How does a binder grip a surface where acidic side chains sit among greasy ones? Burying the nonpolar groups is favorable, but every carboxylate stripped of water along the way needs a new partner. That is the problem at this site on a GIY-YIG domain-containing protein from Janibacter, whose sequence here may represent just one domain. Our binder is a 126-residue nanobody.

Target: MLRVQEFWVYAIEFDADWIAAKGRGTVYVGYTARTPEQRLETHRAGGRTAAAIFKVGRRRRATNLQLRMDLAVSEPNHAGPWVIEKEAMKHERKLANRLKARGYFVEVGLGKPFGATAPKPKRQRADPASSEAPKRTPRSRGTEKGMQAES

Starting nanobody: QVQLVESGGGLVQAGGSLRLSCAASGRGASSLPMGWFRQAPGKEREIVGAISSNGDSTYYADSVRGRVTISRDYAQNTVYLQMNSLKPEDTAVYYCAAGWIFRPGYVVRPRYYNYWGQGTQVTVSS

Folding the sequences together gives this model.
Amino acid sequence: MLRVQEFWVYAIEFDADWIAAKGRGTVYVGYTARTPEQRLETHRAGGRTAAAIFKVGRRRRATNLQLRMDLAVSEPNHAGPWVIEKEAMKHERKLANRLKARGYFVEVGLGKPFGATAPKPKRQRADPASSEAPKRTPRSRGTEKGMQAES
Amino acid sequence: QVQLVESGGGLVQAGGSLRLSCAASGRGASSLPMGWFRQAPGKEREIVGAISSNGDSTYYADSVRGRVTISRDYAQNTVYLQMNSLKPEDTAVYYCAAGWIFRPGYVVRPRYYNYWGQGTQVTVSS
């Protein structure tokens, strides 16, 4: 029987002592083709596939990561599961915007869709510094297992 | 992170009533969709009923329709399963569970529940 790929949108609350105006808290919003718990452990480990703010050795490394799926499932539910990667990416953005509106400081994963066509010029024009991730945004394209699209 | 503890199980005569409680702890536990499942000896774990995160929607399996009610107490972070008109075939271990989705087709499937209690035994005698 064919397996249907599922994607989950998640939120992680973290500590970042360099962020002065935290509001209701500091949260990271991402999506994953695995489980939110597995993605959390990847971020906690801080290796090469973790989001940049969680990587070991960074000068400004966030710590004390806690999964906050309660923030993702509140109405409307953005957590999923989603069976289309672009839908998960859309809900990732919606969740991030909702949490900003509710007073959180929000960091967002900006993973590229796996197997997507080359980025359109407007995405690169919107970042004139020539970098797709000038702010060290996470690069959570899940190629380490050959099937992970996540942020 | 989220922890669930059931209570209220025991021995009851057929026709009787019993209320199970599920105390939830952990940050955000009160905002999760919740379900009650049961497992009789030799059988697969099956849905009894479920309740949405805000309490506005419920689901009940046909086998218990009209005999059970699920409710939430947000102040005590507790979900209840009120069971009435109990029958010997209701004998099972009852589990509460919390997940991330309350949607048709998903609420009945154990795989979409991420946190589980240890279970409480309900025994209905004739």
């Amino acid at each position: 029987m064919l397996r249907v790929q599922e994607f989950w949108v998640y939120a992680i609350e973290f500590d970042a002592d360099w962020i002065a105006a935290k509001g209701r808290g500091t949260v990271y919003v991402g999506y994953t083709a695995r489980t939110p718990e597995q993605r959390l452990e990847t971020h906690r480990a801080g290796g090469r596939t973790a989001a940049a703010i969680f990587k070991v050795g960074r000068r400004r490394r966030a710590t004390n990561l806690q999964l906050r799926m309660d923030l993702a499932v509140s109405e409307p539910n953005h957590a999923g599961p989603w069976v289309i990667e672009k839908e998960a990416m859309k809900h990732e953005r919606k969740l991030a915007n909702r949490l900003k509106a509710r007073g959180y400081f929000v960091e967002v994963g900006l993973g590229k869709p796996f197997g997507a066509t080359a980025p359109k010029p407007k995405r690169q024009r919107a970042d004139p510094a020539s970098s797709e991730a000038p702010k060290r945004t996470p690069r959570s394209r899940g190629t380490e297992k050959g099937m992970q699209a996540e942020s | 992170q989220v922890q669930l503890v059931e209570s209220g199980g025991g021995l009851v005569q057929a026709g009787g009533s019993l209320r199970l409680s599920c105390a939830a702890s952990g940050r955000g536990a009160s905002s999760l969709p919740m379900g009650w499942f049961r497992q009789a000896p030799g059988k697969e774990r099956e849905i009894v009923g479920a309740i949405s995160s805000n309490g506005d929607s419920t689901y009940y399996a046909d086998s218990v329709r009209g005999r059970v009610t699920i409710s939430r107490d947000y102040a005590q972070n507790t979900v209840y399963l009120q069971m009435n008109s109990l029958k010997p075939e209701d004998t099972a271990v009852y589990y509460c569970a919390a997940g991330w989705i309350f949607r048709p087709g998903y609420v009945v499937r154990p795989r979409y529940y991420n946190y589980w209690g240890q279970g409480t035994q309900v025994t209905v005698s004739s």

All structures and binding changes here come from computation, not from experiments at the bench. Numbering runs sequentially along each chain, with no antibody scheme.

At the start, the nanobody's CDR1 loop lies against the target's Glu13, Arg68 and Asp70. Its CDR3 loop covers a largely nonpolar patch around the target's Trp8 and reaches Glu6 and Pro81. Each mutant is built on, and compared with, the working design, meaning the best so far.

Problem: The nanobody's Gly28, in CDR1, grazes the target's Asp70, while Tyr106, in CDR3, rests on the target's Pro81. What happens with asparagine in place of Gly28 and phenylalanine in place of Tyr106?

Solution: Computed binding goes down sharply, and we keep the starting design. Asn28 packs against Asp70 and hydrogen bonds to it, and Phe106 still lies on Pro81. These contacts don't explain the loss, and neither mutation can be singled out.

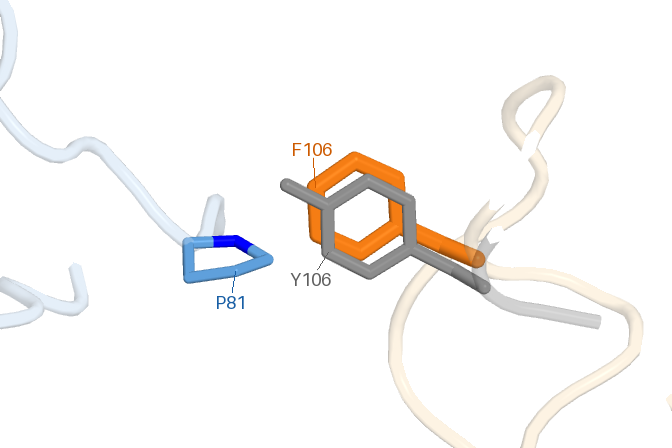
Phenylalanine in place of Tyr106 beside Pro81, with the old side chain in gray, the new one in orange and the target in blue. Dashes in these pictures mark polar contacts in a single prediction; the text counts only contacts that most of the models share.

Problem: What about isoleucine in place of Gly28, with glutamine in place of Arg103? This CDR3 arginine only brushes the target's Gly80, Pro81 and Trp82.

Solution: The mutant is predicted to bind worse. Ile28 packs against the target's Arg68 and Asp70, and Gln103 has no lasting contact. The nanobody's Tyr115 gains a hydrogen bond to the target's Glu37, but its Arg27 and Ile101 lose their packing on Arg68 and Pro81, respectively. The new contacts may come at the expense of better ones.

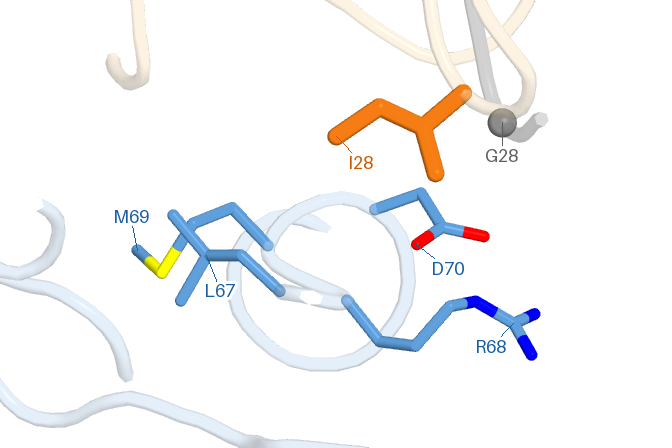
Isoleucine in place of Gly28, with the target's Leu67, Arg68, Met69 and Asp70.

Problem: Arg27, in CDR1, forms a salt bridge with the target's Glu13 and lies against the target's Arg68, despite their like charges. How does serine in place of Arg27 fare?

Solution: It is predicted to be strongly deleterious. Ser27 loses the salt bridge and hardly reaches Arg68. Arginine's charge pairing and long packing surface apparently outweigh the nearby repulsion.

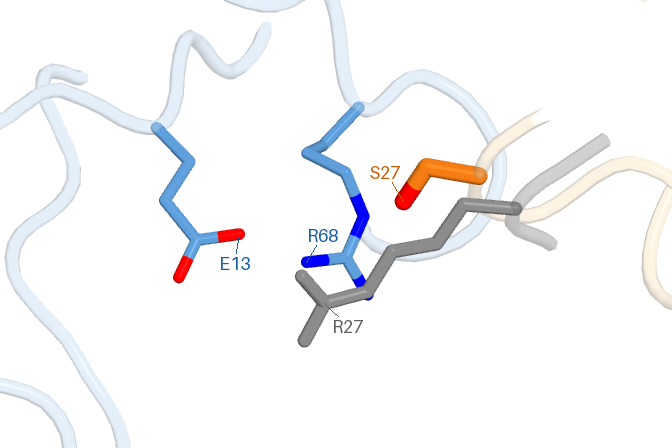
Serine in place of Arg27, with the target's Glu13 and Arg68.

Problem: Besides Arg27, the nanobody has a salt bridge from Arg111 in CDR3 to the target's Glu6, and its Ser31 sits against Asp70. What follows from isoleucine in place of Arg27 and glutamine in place of both Ser31 and Arg111?

Solution: A large predicted loss. Ile27 keeps some packing on Arg68 and Gln31 on Asp70, but Gln111 has no steady partner. Both salt bridges are gone, a plausible cause, though their separate costs are unknown.

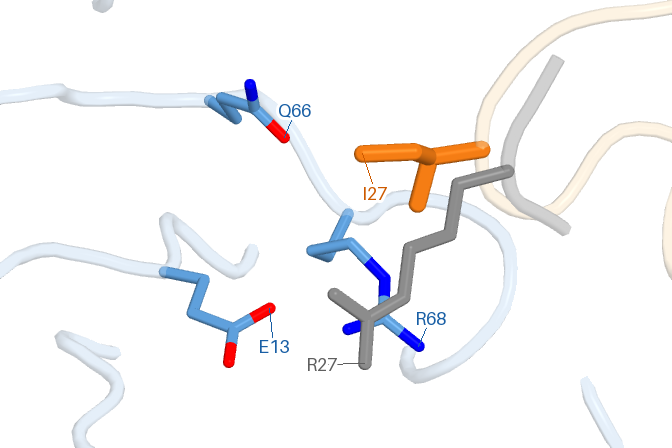
Isoleucine in place of Arg27, with the target's Glu13, Gln66 and Arg68.

Problem: Suppose the arginine moves one step along CDR1, from the position that pairs with Glu13 to the one that skims Asp70. What comes of histidine in place of Arg27 and arginine in place of Gly28?

Solution: This is expected to be a weaker binder. His27 packs on Arg68, and Tyr115 again hydrogen bonds to Glu37. Arg28 leans on Asp70 without forming a salt bridge and sits near the positive Arg68. The move seems to keep the repulsion while giving up the attraction to Glu13.

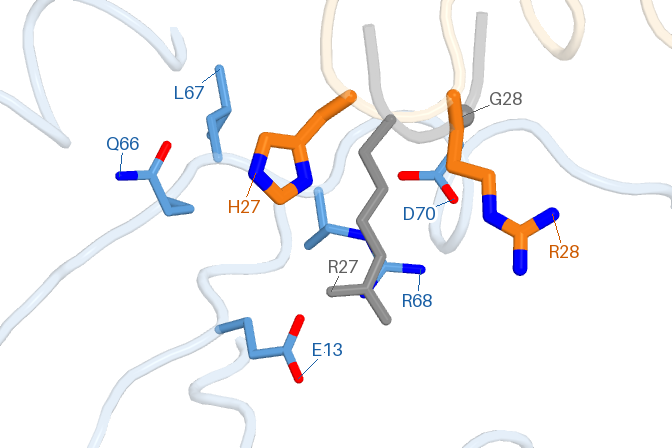
Histidine in place of Arg27 and arginine in place of Gly28, with the target's Glu13, Arg68 and Asp70.

Problem: The nanobody's Trp100, in CDR3, packs against the target's Trp8, Pro36, Glu37, Met69 and Val73, with a backbone hydrogen bond to Asn77. Its Pro33 just touches Val73, and Arg103 skirts Pro81. What if we put valine in place of Pro33, methionine in place of Trp100 and tryptophan in place of Arg103?

Solution: Computed binding falls steeply, and the nanobody can no longer be placed reliably. Flexible methionine may be a poor substitute for a broad ring, but the other mutations could also be responsible.

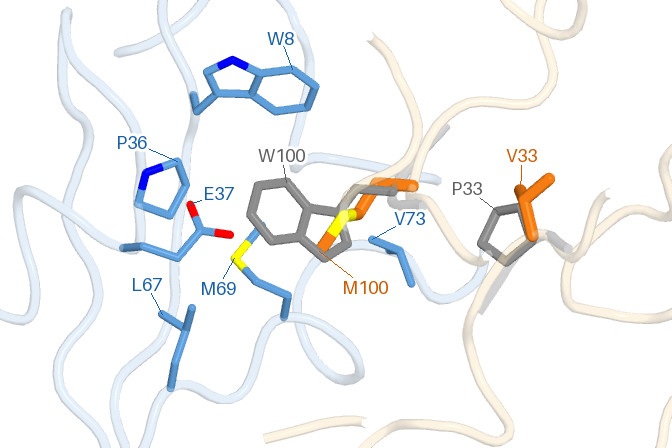
Methionine in place of Trp100 and valine in place of Pro33, overlaid on the earlier pose with target residues including Trp8, Met69 and Val73.

Problem: Back at the CDR1 positions facing Glu13 and Asp70, what is the effect of alanine in place of Arg27 and aspartate in place of Gly28?

Solution: The pair is predicted to be highly deleterious and yields no trustworthy pose. Alanine cannot form the salt bridge, and the new aspartate may be repelled by Asp70.

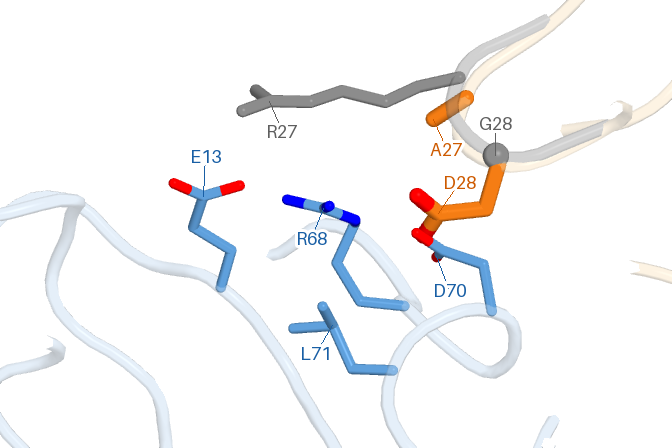
Alanine in place of Arg27 and aspartate in place of Gly28, overlaid on the earlier pose with the target's Glu13, Arg68 and Asp70.

Problem: Tyr106 lays its ring against the target's Pro81. What does serine in place of Tyr106 do?

Solution: Computed binding goes down. Ser106 makes no consistent contact with the target. Aromatic rings often pair well with proline, and serine is probably too short to supply that packing.

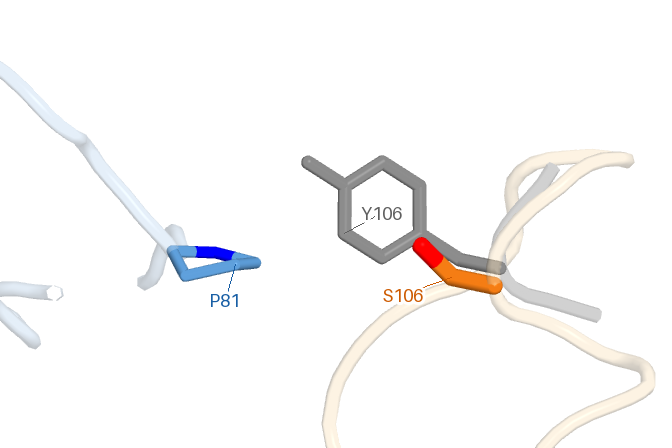
Serine in place of Tyr106, with the target's Pro81.

Problem: Neither Ala29 in CDR1 nor Val108 in CDR3 stays in contact with the target. What happens with serine in place of Ala29 and threonine in place of Val108?

Solution: The mutant is predicted to bind better and becomes the working design. Neither new residue engages the target, so the contacts offer no explanation. The added hydroxyls might suit exposed positions or influence loop shape.

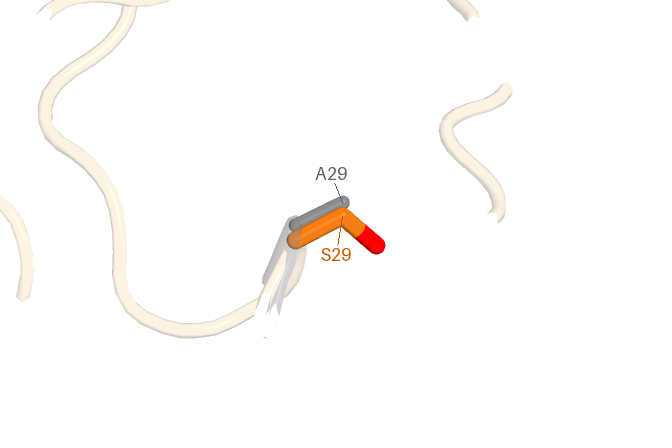
Serine in place of Ala29, with no target residue near enough to draw.

Problem: Ser57, in CDR2, likewise has no steady partner on the target. How does aspartate in place of Ser57 fare?

Solution: It is predicted to be neutral and is not kept. Asp57 also stays off the target, so its charge presumably has little to act on.

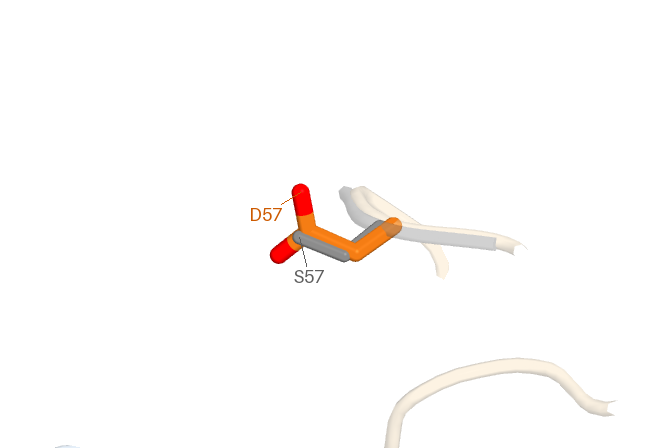
Aspartate in place of Ser57, with no target residue near enough to draw.

Problem: Arg27 pairs with the target's Glu13, while Arg103 began with only glancing contacts around Pro81. What about histidine in place of Arg27 and isoleucine in place of Arg103?

Solution: We get a large predicted loss and an uncertain pose. Mostly uncharged histidine is unlikely to replace the salt bridge, and Ile103 may add to the cost.

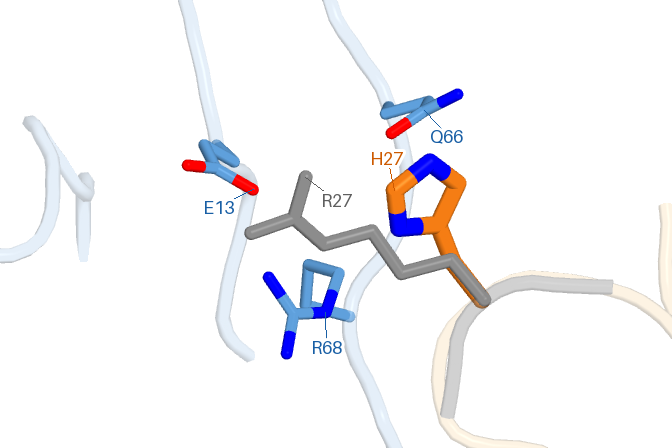
Histidine in place of Arg27, overlaid on the earlier pose with the target's Glu13, Gln66 and Arg68.

Problem: Ser31 now only grazes the target's Asp70 and Val73, while Arg27 still pairs with Glu13 and Gly28 skims Asp70. What results from isoleucine in place of Arg27, serine in place of Gly28 and proline in place of Ser31?

Solution: This is expected to be a much weaker binder, with no dependable placement on the target. Losing Arg27 could be enough, and proline may also distort CDR1 by restricting its backbone.

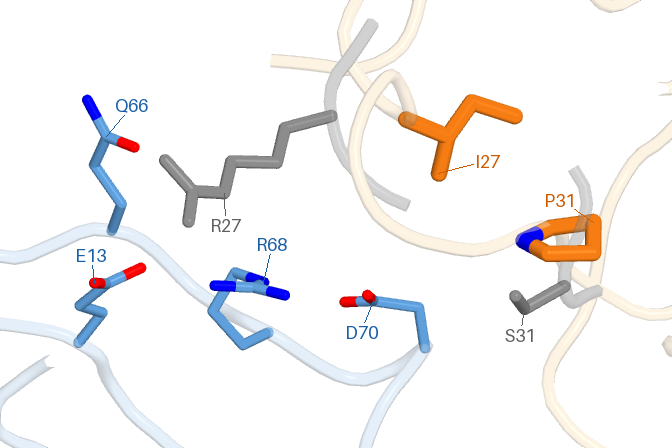
Isoleucine in place of Arg27 and proline in place of Ser31, with the target's Glu13, Gln66, Arg68 and Asp70.

Problem: Ser31 touches the target lightly, while Asp56 in CDR2 and Pro110 in CDR3 have no lasting contacts. What if we use threonine in place of Ser31, glycine in place of Asp56 and glutamate in place of Pro110?

Solution: Computed binding goes up, and all three mutations join the working design. Thr31 only brushes Val73, and the other two stay off the target. The new packing is elsewhere: the nanobody's Arg27, Pro33 and Asn54 meet the target's Gln66, Val73 and Glu75, respectively. The loops may be settling more closely, though no single mutation can take the credit.

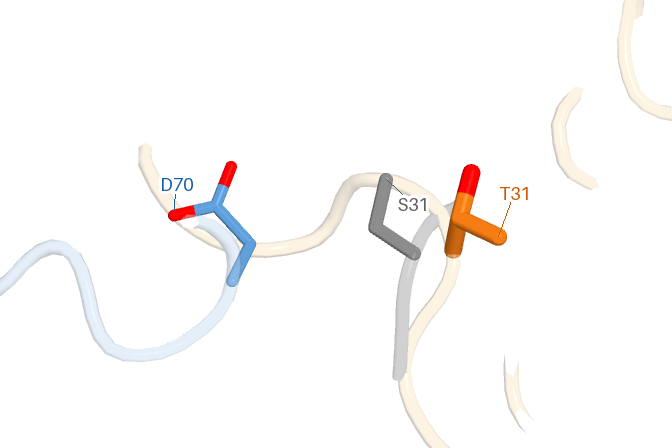
Threonine in place of Ser31, with the target's Asp70.

Problem: Arg27 now packs against both Gln66 and Arg68 while pairing with Glu13. How does asparagine in place of Arg27 compare?

Solution: The mutant is predicted to bind worse. Asn27 packs on Gln66 and hydrogen bonds to it, but loses Glu13 and Arg68. The nanobody's Arg111 also ends up near the target's like-charged Arg3. A neutral hydrogen bond seems insufficient to replace what arginine provides.

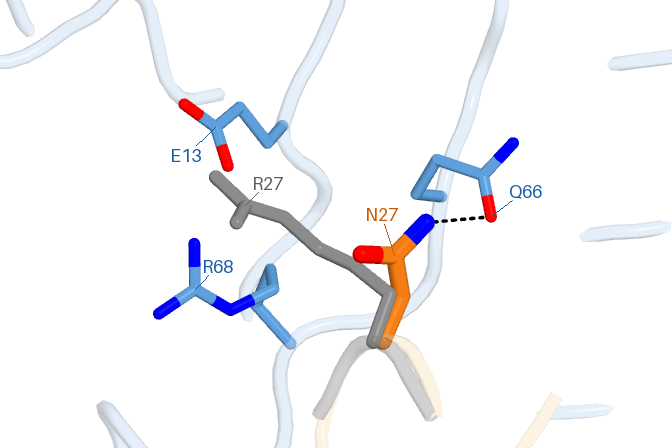
Asparagine in place of Arg27, with the target's Glu13, Gln66 and Arg68.

Problem: In the working design, Ser30 of CDR1 sits against the target's Asp70. What changes with alanine in place of Ser30?

Solution: Computed binding stays about the same, and we retain serine. Ala30 makes only slight contact with Asp70, suggesting that the hydroxyl contributes little.

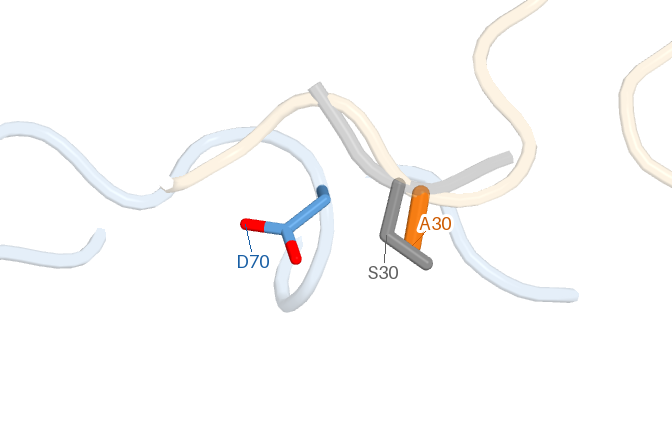
Alanine in place of Ser30, with the target's Asp70.

Problem: Ser30 meets the target's Asp70, and Tyr106 meets its Pro81. What follows from threonine in place of Ser30 and asparagine in place of Tyr106?

Solution: The combination is predicted to be strongly deleterious, and the pose becomes unreliable. Losing the ring on Pro81 fits the earlier result with Ser106, although branched Thr30 may contribute too.

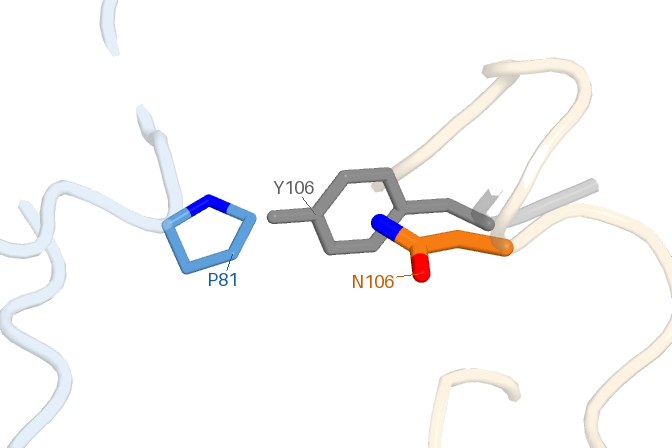
Asparagine in place of Tyr106, with the target's Pro81.

Problem: Trp100 now contacts the target's Leu67 as well as Trp8, Pro36, Glu37, Met69, Val73 and Asn77. What does tyrosine in place of Trp100 do?

Solution: It brings a predicted gain and enters the working design. Tyr100 gives up Leu67 but keeps the remaining packing and the backbone hydrogen bond to Asn77. It adds a hydrogen bond to Glu37, as does the nanobody's Tyr115. Tyrosine probably suits this mixed patch because its ring covers the nonpolar surface while its hydroxyl can satisfy the carboxylate.

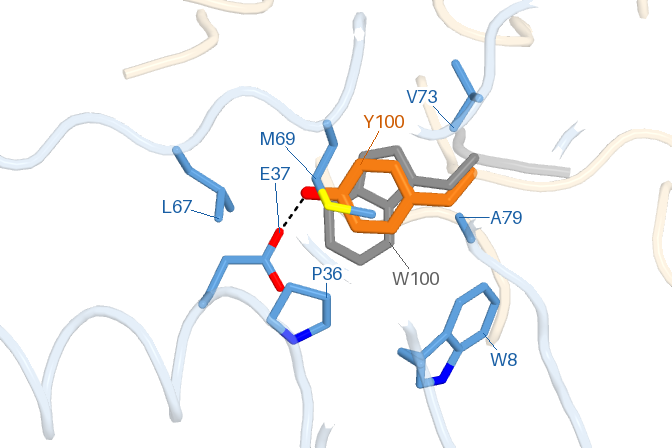
Tyrosine in place of Trp100, with target residues including Trp8, Pro36, Glu37, Met69 and Val73.

Problem: Asn114, in CDR3, also hydrogen bonds to the target's Glu37, and Tyr106 still covers Pro81. What happens with arginine in place of Tyr106 and tyrosine in place of Asn114?

Solution: The mutant is predicted to bind far worse, with no convincing pose. It removes the ring from Pro81 and may crowd the hydrogen bonds around Glu37. Either could matter.

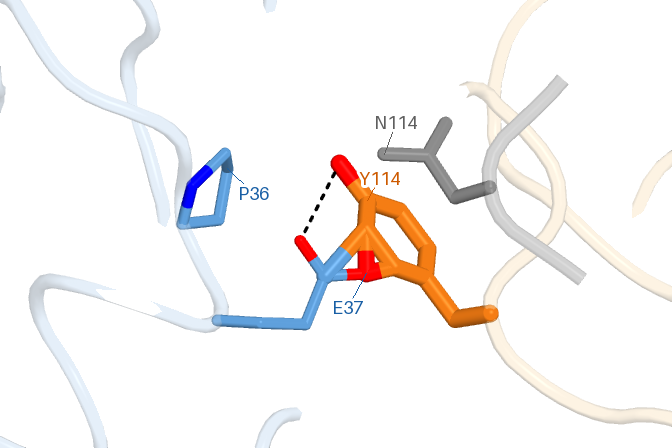
Tyrosine in place of Asn114, with the target's Pro36 and Glu37.

The best design overall carries serine in place of Ala29, threonine in place of Ser31 and Val108, glycine in place of Asp56, tyrosine in place of Trp100 and glutamate in place of Pro110. It is expected to be a much stronger binder than the starting nanobody, and its interface is modelled with confidence.

Final nanobody: QVQLVESGGGLVQAGGSLRLSCAASGRGSSTLPMGWFRQAPGKEREIVGAISSNGGSTYYADSVRGRVTISRDYAQNTVYLQMNSLKPEDTAVYYCAAGYIFRPGYVTRERYYNYWGQGTQVTVSS

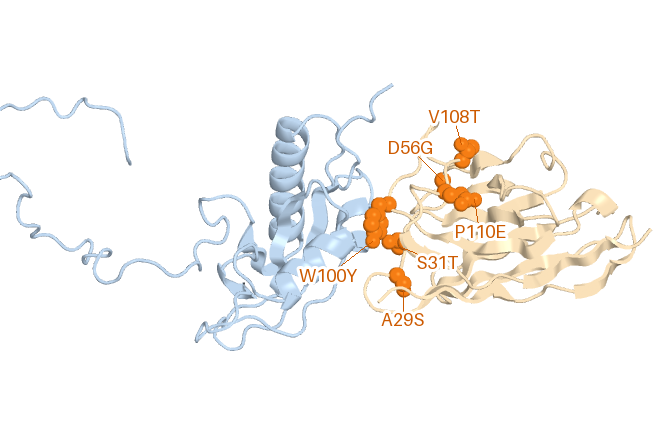
The whole final complex, with the target in pale blue, the nanobody in pale orange and side chains that differ from the start as orange spheres.

So what does this target want? The predictions favor an aromatic ring with a hydrogen bond donor at nanobody position 100, where tyrosine covers the patch around the target's Trp8 and pairs with Glu37. They favor a long, positive side chain at 27, where arginine reaches the target's Glu13, and tyrosine at 106 against its Pro81.

The modelled interface has supporting contacts that were not tested individually. The nanobody's Arg111 and Tyr112 engage the target's Glu6, and its Asn114 and Tyr115 hydrogen bond to Glu37. Its Leu32 packs on Asp70, Pro33 on Val73, and Ile101 on Trp8 and Pro81.

The predictions argue against replacing Arg27 or putting a small polar residue at 106. Gly28 is also safer left alone, since every mutant that changed it lowered computed binding, though always alongside other mutations. Changes at or beyond the edge of the interface are worth exploring, as they can improve predicted binding without adding firm contacts of their own.